Mutations in a minibinder against Corynebacterium 5-formyltetrahydrofolate cyclo-ligase

The target was 5-formyltetrahydrofolate cyclo-ligase from Corynebacterium.

Target sequence: MAQAKARVRAQVRAARTALSPEARAERDAAVVAAVTTLVQDRGWSRVAAYAPMAREPGGSLLVPALARLTTELWLPACRPGRMLRWGRYAGPGSVCAGMWGILEPRDAPQESDFLGSLDGVFVPAIAVDDQGFRLGQGAGFYDRALAGCAAPTVAVVYASEIMPAPHEPHDVMLDIIVSDG

Starting binder sequence: MLSDQEVYDILHYLGYKLLKAKTKEEKRKELRKLKKKFRKFKKEYKDSDIAYDFEIIEKFIKKKEKELGVSPNE

The two are predicted to dock like this:
């Protein structure tokens, strides 16, 4: 199981790295358009998301788009013990470079059990299968954060990353899949 | 031998300690601790799944070296 997950992660990471800046920008714009459509169609106003790393779907476009579409946007901050805490995005001044240079909210007072009160939670993934089983980076932050989450959860991936993926009984299953396709 | 997740936890904790340190000299000390562990794990785990995280961790370390005036060899 662990080696099968590692092979899929390696494959997806290599494919993401191989994208030219132009191709990545085009695919990220398409991902964000699909996120926008979902938010508008569902009437969501209070959401959690993430600040994508340079090679993650949505890139630098995701947070500004969600901020324009919603009244509350919550972003994660990493803490020891694979814990996520959540802080409200209030524009560029409300975030700073945190762990590994990832943008995090300057103040993250909410624990992950808060997420169930939101309209939706956008979740990063390496891959997701057609049933919604998520393959993440492997560190376990979202697996812990999403345990028992009552809010709708949304995978954000590139279309080629919707694929058969190895999973274990306790791996997170996400409710909705959004991609550039 | 530590699991990939245990390796990540150690590096993450040291990175967190660096970010939370209050003075420039405390930050320099924490950065040197992180660098020492990172060099060891980068060598020992070069062929494991965790190695894909080393690129972003190394970029973070290099940025902190410039900010804090710590040489790459420290």
């Amino acid at each position: 199981m662990a080696q099968a997950k590692a092979r899929v992660r390696a494959q997806v990471r290599a494919a993401r790295t191989a994208l030219s800046p132009e191709a990545r920008a085009e695919r990220d714009a398409a991902v964000v358009a699909a996120v926008t459509t979902l938010v508008q169609d569902r009437g969501w106003s209070r959401v959690a998301a993430y600040a994508p790393m340079a090679r993650e779907p949505g890139g630098s476009l995701l947070v500004p788009a969600l901020a324009r579409l919603t009244t509350e946007l919550w972003l994660p901050a990493c803490r020891p013990g694979r814990m996520l805490r959540w802080g409200r995005y209030a524009g560029p001044g409300s975030v700073c470079a945190g762990m590994w240079g990832i943008l995090e909210p300057r103040d993250a007072p909410q624990e992950s059990d808060f997420l169930g009160s939101l309209d939706g939670v956008f979740v990063p993934a390496i891959a997701v299968d057609d049933q919604g089983f998520r393959l993440g980076q492997g560190a376990g932050f979202y697996d812990r954060a999403l345990a028992g989450c009552a809010a709708p959860t949304v995978a954000v991936v590139y279309a080629s990353e919707i694929m058969p993926a190895p999973h274990e009984p306790h791996d997170v299953m996400l409710d909705i899949i959004v991609s550039d396709g | 031998m530590l699991s990939d997740q245990e390796v990540y936890d150690i590096l993450h904790y040291l990175g967190y300690k660096l970010l939370k340190a209050k003075t420039k000299e405390e930050k320099r000390k924490e950065l040197r601790k992180l660098k020492k562990k990172f060099r060891k794990f980068k060598k020992e785990y070069k062929d494991s799944d965790i190695a894909y995280d080393f690129e972003i961790i190394e970029k973070f370390i290099k940025k902190k070296e410039k900010e804090l005036g710590v040489s790459p060899n420290e």

All structures and outcomes here come from computed predictions of the interface, and none from measured affinity.

The first trial introduced Y8W and D9E into the binder's first helix, and the predicted effect was negative. Tryptophan still lay against target A139 and F141 but lost the tyrosine's hydrogen bond to target W100. Since E9 preserved the salt bridge to target R82, the missing hydrogen bond was the likelier cause.

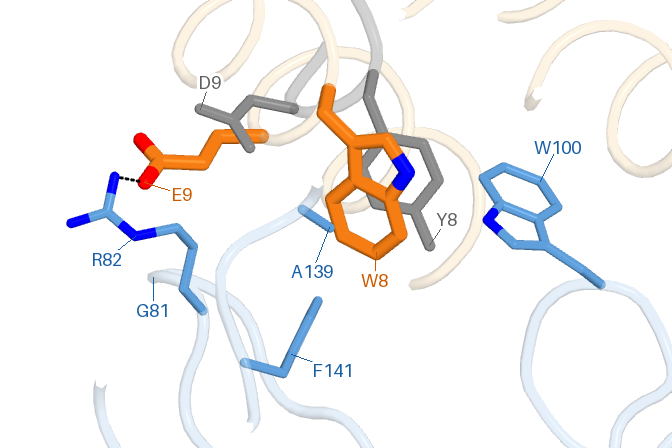
Y8W and D9E near target R82, W100, A139 and F141, with old side chains gray, new ones orange and target residues blue. Here and below, any dashes link polar atoms that lie close in one sampled model; the description keeps to bonds found in a majority of the models.

D49W and E55L, in the third helix, also had a negative predicted effect. The parent's D49 and E55 formed salt bridges with target R9 and R55, respectively. W49 retained only the contact with target A6, and L55 had no stable partner, suggesting that these arginines were better met by charge than by hydrophobic bulk.

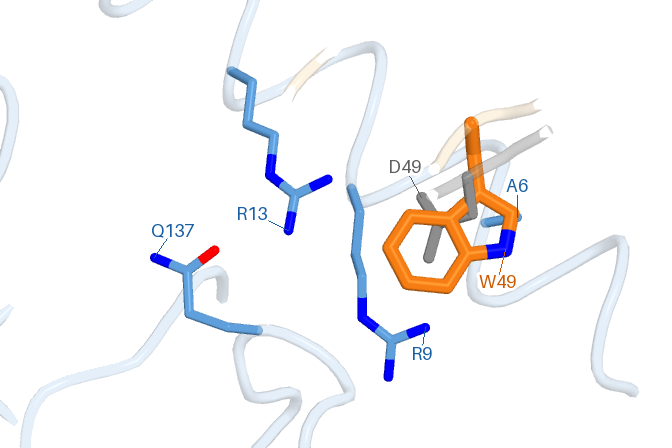
D49W with target A6, R9 and R13.

For D49I with F60I, the predicted effect was strongly negative. The mutations removed the acid that paired with target R9 and the ring that rested on target W100. The variant could not be placed reliably on the target, so neither substitution could be singled out.

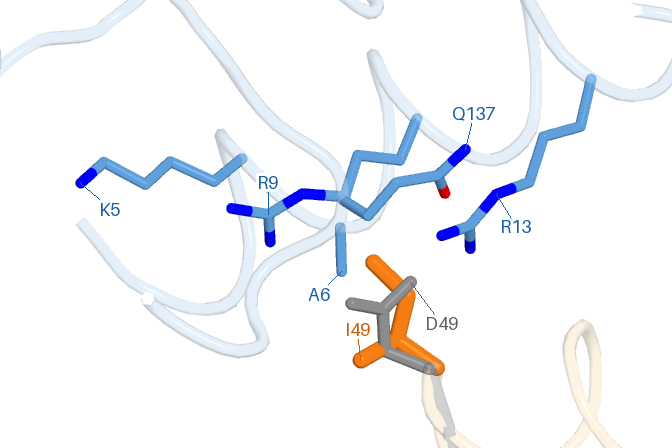
D49I, overlaid on the parent's pose, near target A6, R9 and R13.

G15A and D53S left the prediction essentially unchanged. Alanine's methyl group settled against target M99 and W100, which glycine had only grazed, while S53 gave up a marginal contact with target R13. Both effects may have been small, or they may have cancelled.

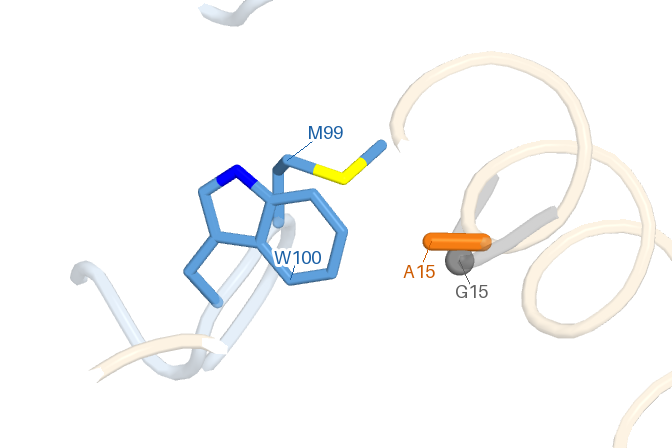
G15A beside target M99 and W100.

Next came Q5W and H12Y, with a negative predicted effect. W5 reached beyond target R82 to the Q137–A139 loop, and Y12 made hydrogen bonds to the backbone of target C78 and R79. However, position 12 lost target F141, and binder Y16 lost target R79 and M99. The new contacts apparently did not compensate.

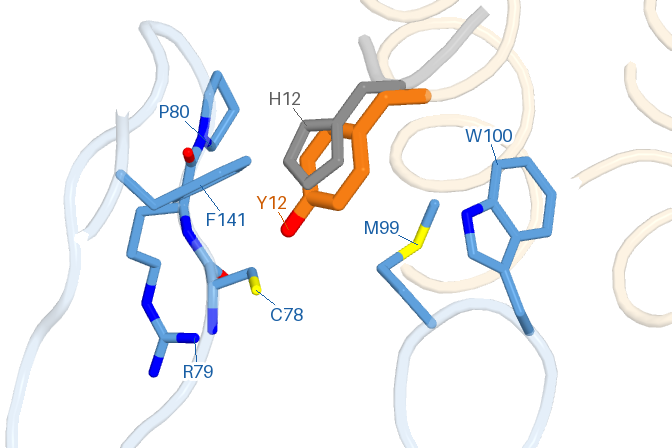
H12Y among target C78, R79, P80, M99, W100 and F141.

The predicted effect of Y13F with G15M was strongly negative, and no dependable binding arrangement emerged. In the parent, Y13 lay on target P80 and G15 sat close to target M99 and W100. Methionine may have been too large for a space that had accepted alanine, although it was not tested alone.

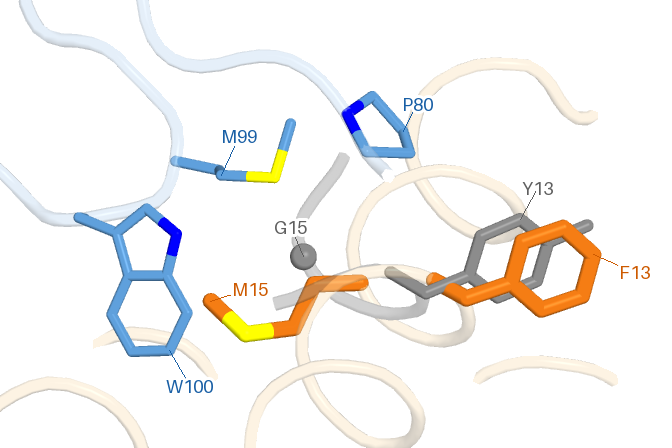
Y13F and G15M near target P80, M99 and W100.

D9P and Y13L likewise produced a large negative predicted effect, with the binder's placement uncertain. They removed the acid facing target R82 and the ring on target P80. Proline also lacks a backbone amide hydrogen, so it could have distorted the first helix.

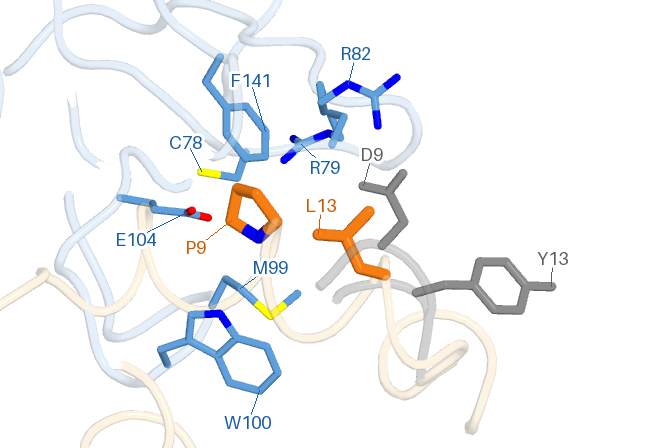
D9P and Y13L, overlaid on the parent's pose, near target C78, R79 and R82.

With D9G and L34V, the predicted effect was negative. Glycine forfeited the salt bridge to target R82, and the shorter valine in the second helix no longer reached target W100. Binder I56 also lost target M53. A new hydrogen bond from binder Q5 to the backbone of target G138 seemed insufficient to offset these losses.

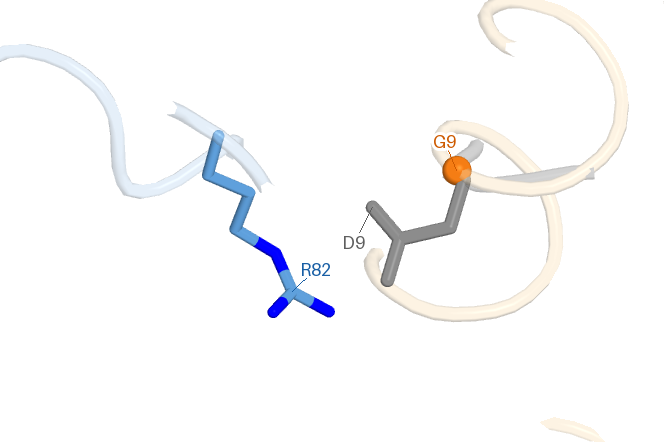
D9G opposite target R82.

H12F and Y13E had a strongly positive predicted effect, and this variant became the parent. F12 kept histidine's contacts with target C78, R79, M99 and F141 and added P80, from which position 13 largely withdrew. A nonpolar ring plausibly suited this mostly hydrophobic pocket better than histidine, though the glutamate's contribution was not separated.

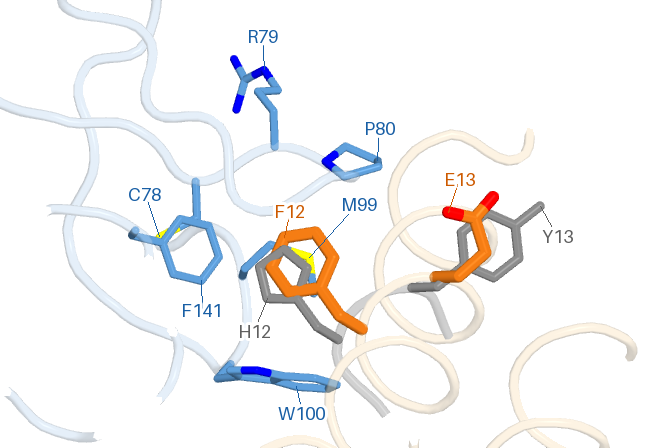
H12F and Y13E with target C78, R79, P80, M99 and F141.

Against the new parent, L19N and D49F were strongly negative in the prediction. N19 traded leucine's packing on target G98 and M99 for a hydrogen bond to the G98 backbone. D49 had paired with both R9 and R13 of the target in this parent, whereas F49 touched only A6. Binder Y52 lost target R13 as well.

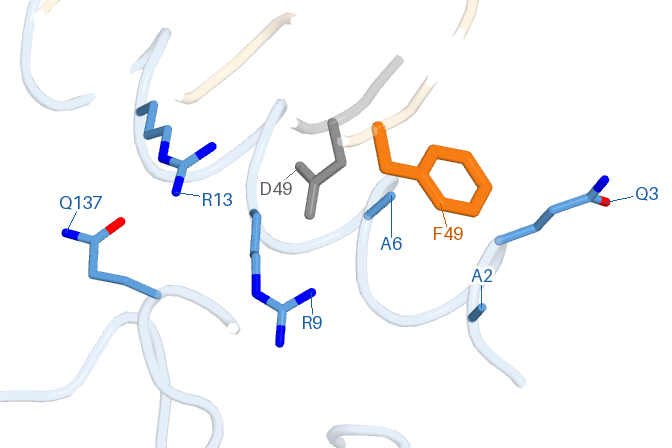
D49F near target A6, R9 and R13.

D49I combined with Y52Q gave a negative predicted effect. I49 contacted target A2, Q3 and A6, and Q52 left target R13 for a hydrogen bond to the A6 backbone. Neither residue now engaged R9 or R13, and contacts nearer the start of that target helix appeared to be a poor substitute.

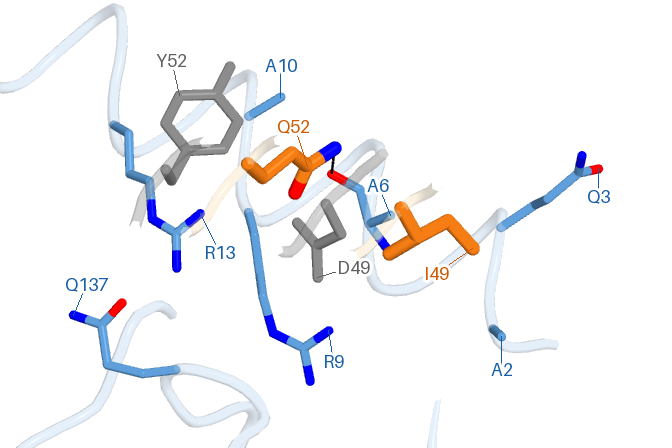
D49I and Y52Q beside target A2, Q3, A6, R9 and R13.

A large negative predicted effect followed F12Q and D49L. Glutamine formed hydrogen bonds to the backbone of target R79 and G81 but kept only M99 among phenylalanine's packing partners. L49 lay on target A2 and A6 without the salt bridges. Binder Y16 gained backbone hydrogen bonds to target C78 and R79, which did not rescue the variant.

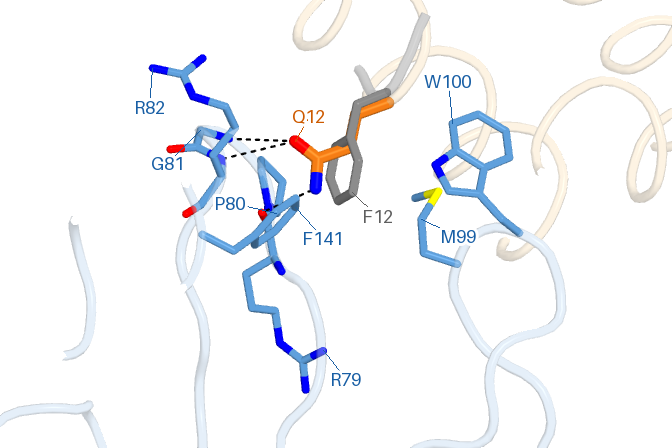
F12Q among target R79, P80, G81, M99 and F141.

When F12Q was paired with D9E, the predicted effect was again strongly negative. E9 maintained the salt bridge to target R82, while Q12 bonded to the target R79 backbone and lost the ring's packing. Binder D49 also let go of target R13. The two glutamine variants together suggested that polar contacts could not replace a filled pocket at position 12.

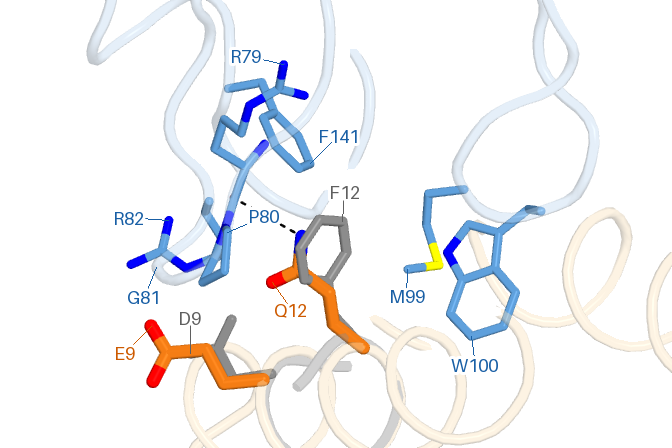
F12Q and D9E near target R79, P80, G81, R82 and F141.

Y52V and I57L, both in the third helix, had a strongly negative predicted effect. V52 still touched target R13 and L57 still touched target W100, so the contacts did not explain the result. Valine's smaller surface and weaker preference for helices were possible contributors.

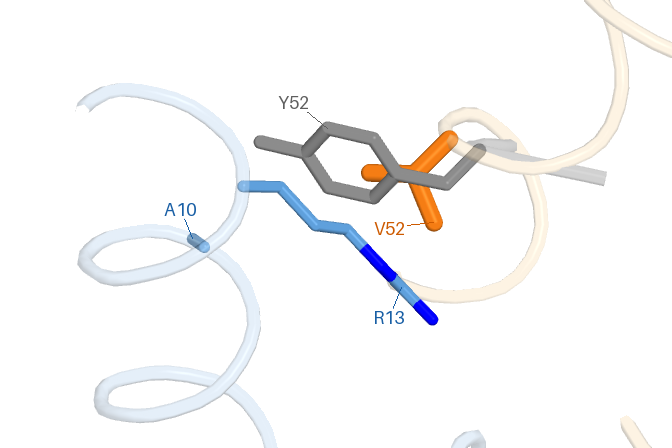
Y52V beside target A10 and R13.

The predicted effect of E13F with Y52W was about neutral. F13 made no lasting contact where glutamate had brushed target P80, and W52 stayed on target R13 while adding A10. This suggested that position 52 accepted another aromatic, and that the earlier gain owed more to F12 than to E13.

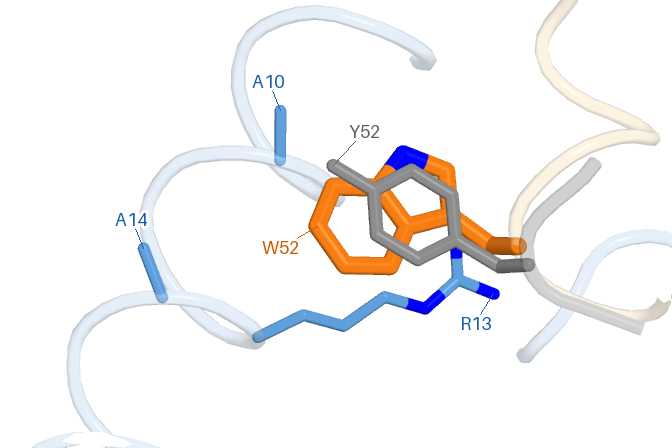
Y52W with target A10, R13 and A14.

Y16S and F60W shifted the prediction in the negative direction. Tyrosine had covered target R79, P80 and M99, whereas serine only skimmed M99, and binder F12 lost target F141. W60 remained on target W100, making the loss of the ring at position 16 the more apparent explanation.

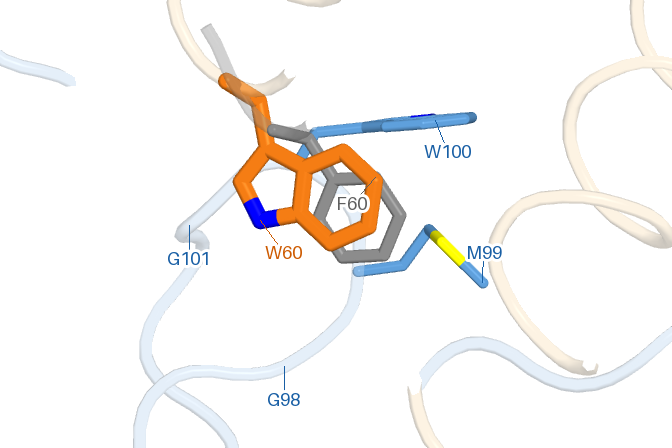
F60W near target G98, M99, W100 and G101.

For Y16W with I57M, the predicted effect was positive, and both mutations were carried into the parent. W16 retained target R79, P80 and M99, and M57 retained target W100. The unchanged partners offered no direct explanation. A broader ring or a more flexible chain may have fitted the same surfaces more closely.

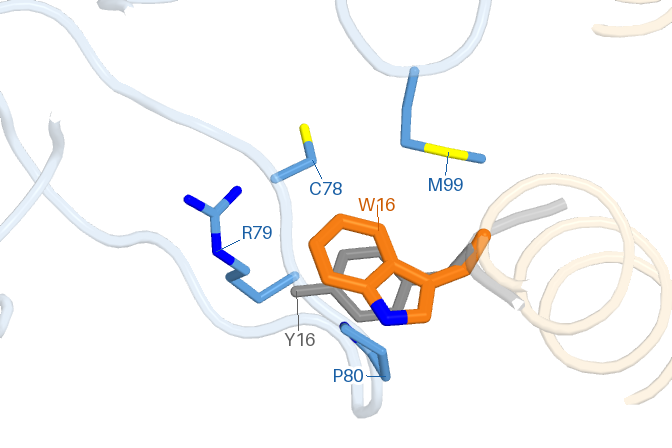
Y16W against target R79, P80 and M99.

F12L and L34N had a negative predicted effect. Leucine kept most of the ring's partners, losing target C78 and adding R82, while N34 came away from target W100. Binder L11 also lost W100, and binder E55 lost its salt bridge to target R55. Additional contacts with R82 apparently could not make up for this thinner packing.

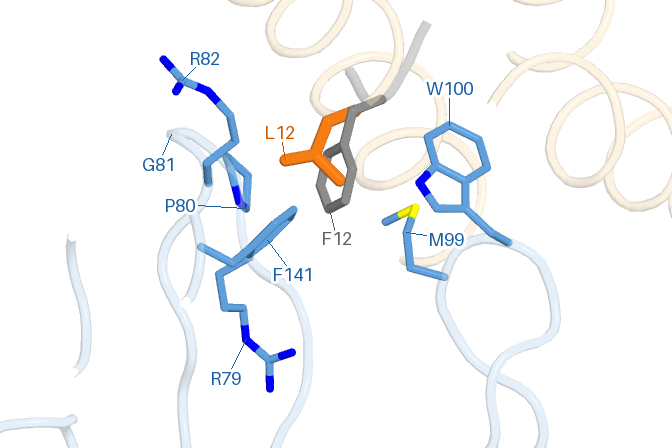
F12L among target R79, P80, R82, M99, W100 and F141.

The best design overall carried H12F, Y13E, Y16W and I57M. Its predicted interface was confident and much improved over the start.

Final binder sequence: MLSDQEVYDILFELGWKLLKAKTKEEKRKELRKLKKKFRKFKKEYKDSDIAYDFEIMEKFIKKKEKELGVSPNE

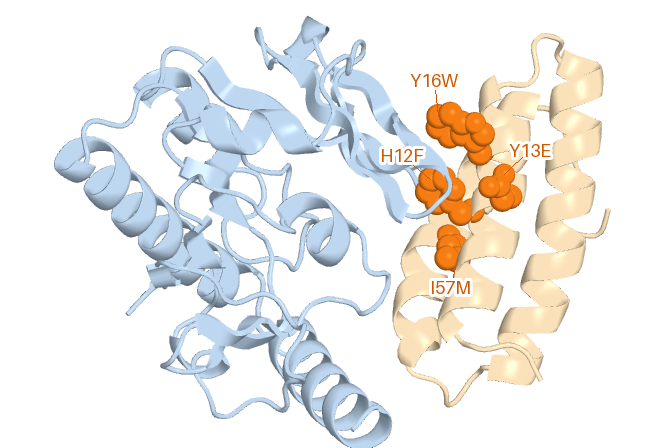
The final complex, with the target pale blue, the binder pale orange and side chains that differ from the start as orange spheres.

The predictions favored a hydrophobic center flanked by acidic residues, although every trial changed two positions and individual preferences remain inferences. On the binder's first helix, phenylalanine at 12 best suited the pocket formed by target C78, R79, P80, M99, W100 and F141. A large aromatic at 16 covered target R79, P80 and M99, with L19 also on M99. Target W100 was enclosed by binder L11, L34, I56, M57 and F60 and hydrogen-bonded to binder Y8. Around that center, the favored arrangement paired binder D9 with target R82, D49 with R9 and R13, and E55 with R55, and kept tyrosine or tryptophan at 52 against target R13.

The predictions argued against hydrophobic replacements for D49, glutamine at 12, proline or glycine at 9, and smaller side chains at 16, 34 or 52. Position 15 tolerated alanine, but bulk there looked risky. Variants that exchanged nonpolar packing for hydrogen bonds to the target backbone consistently fared worse.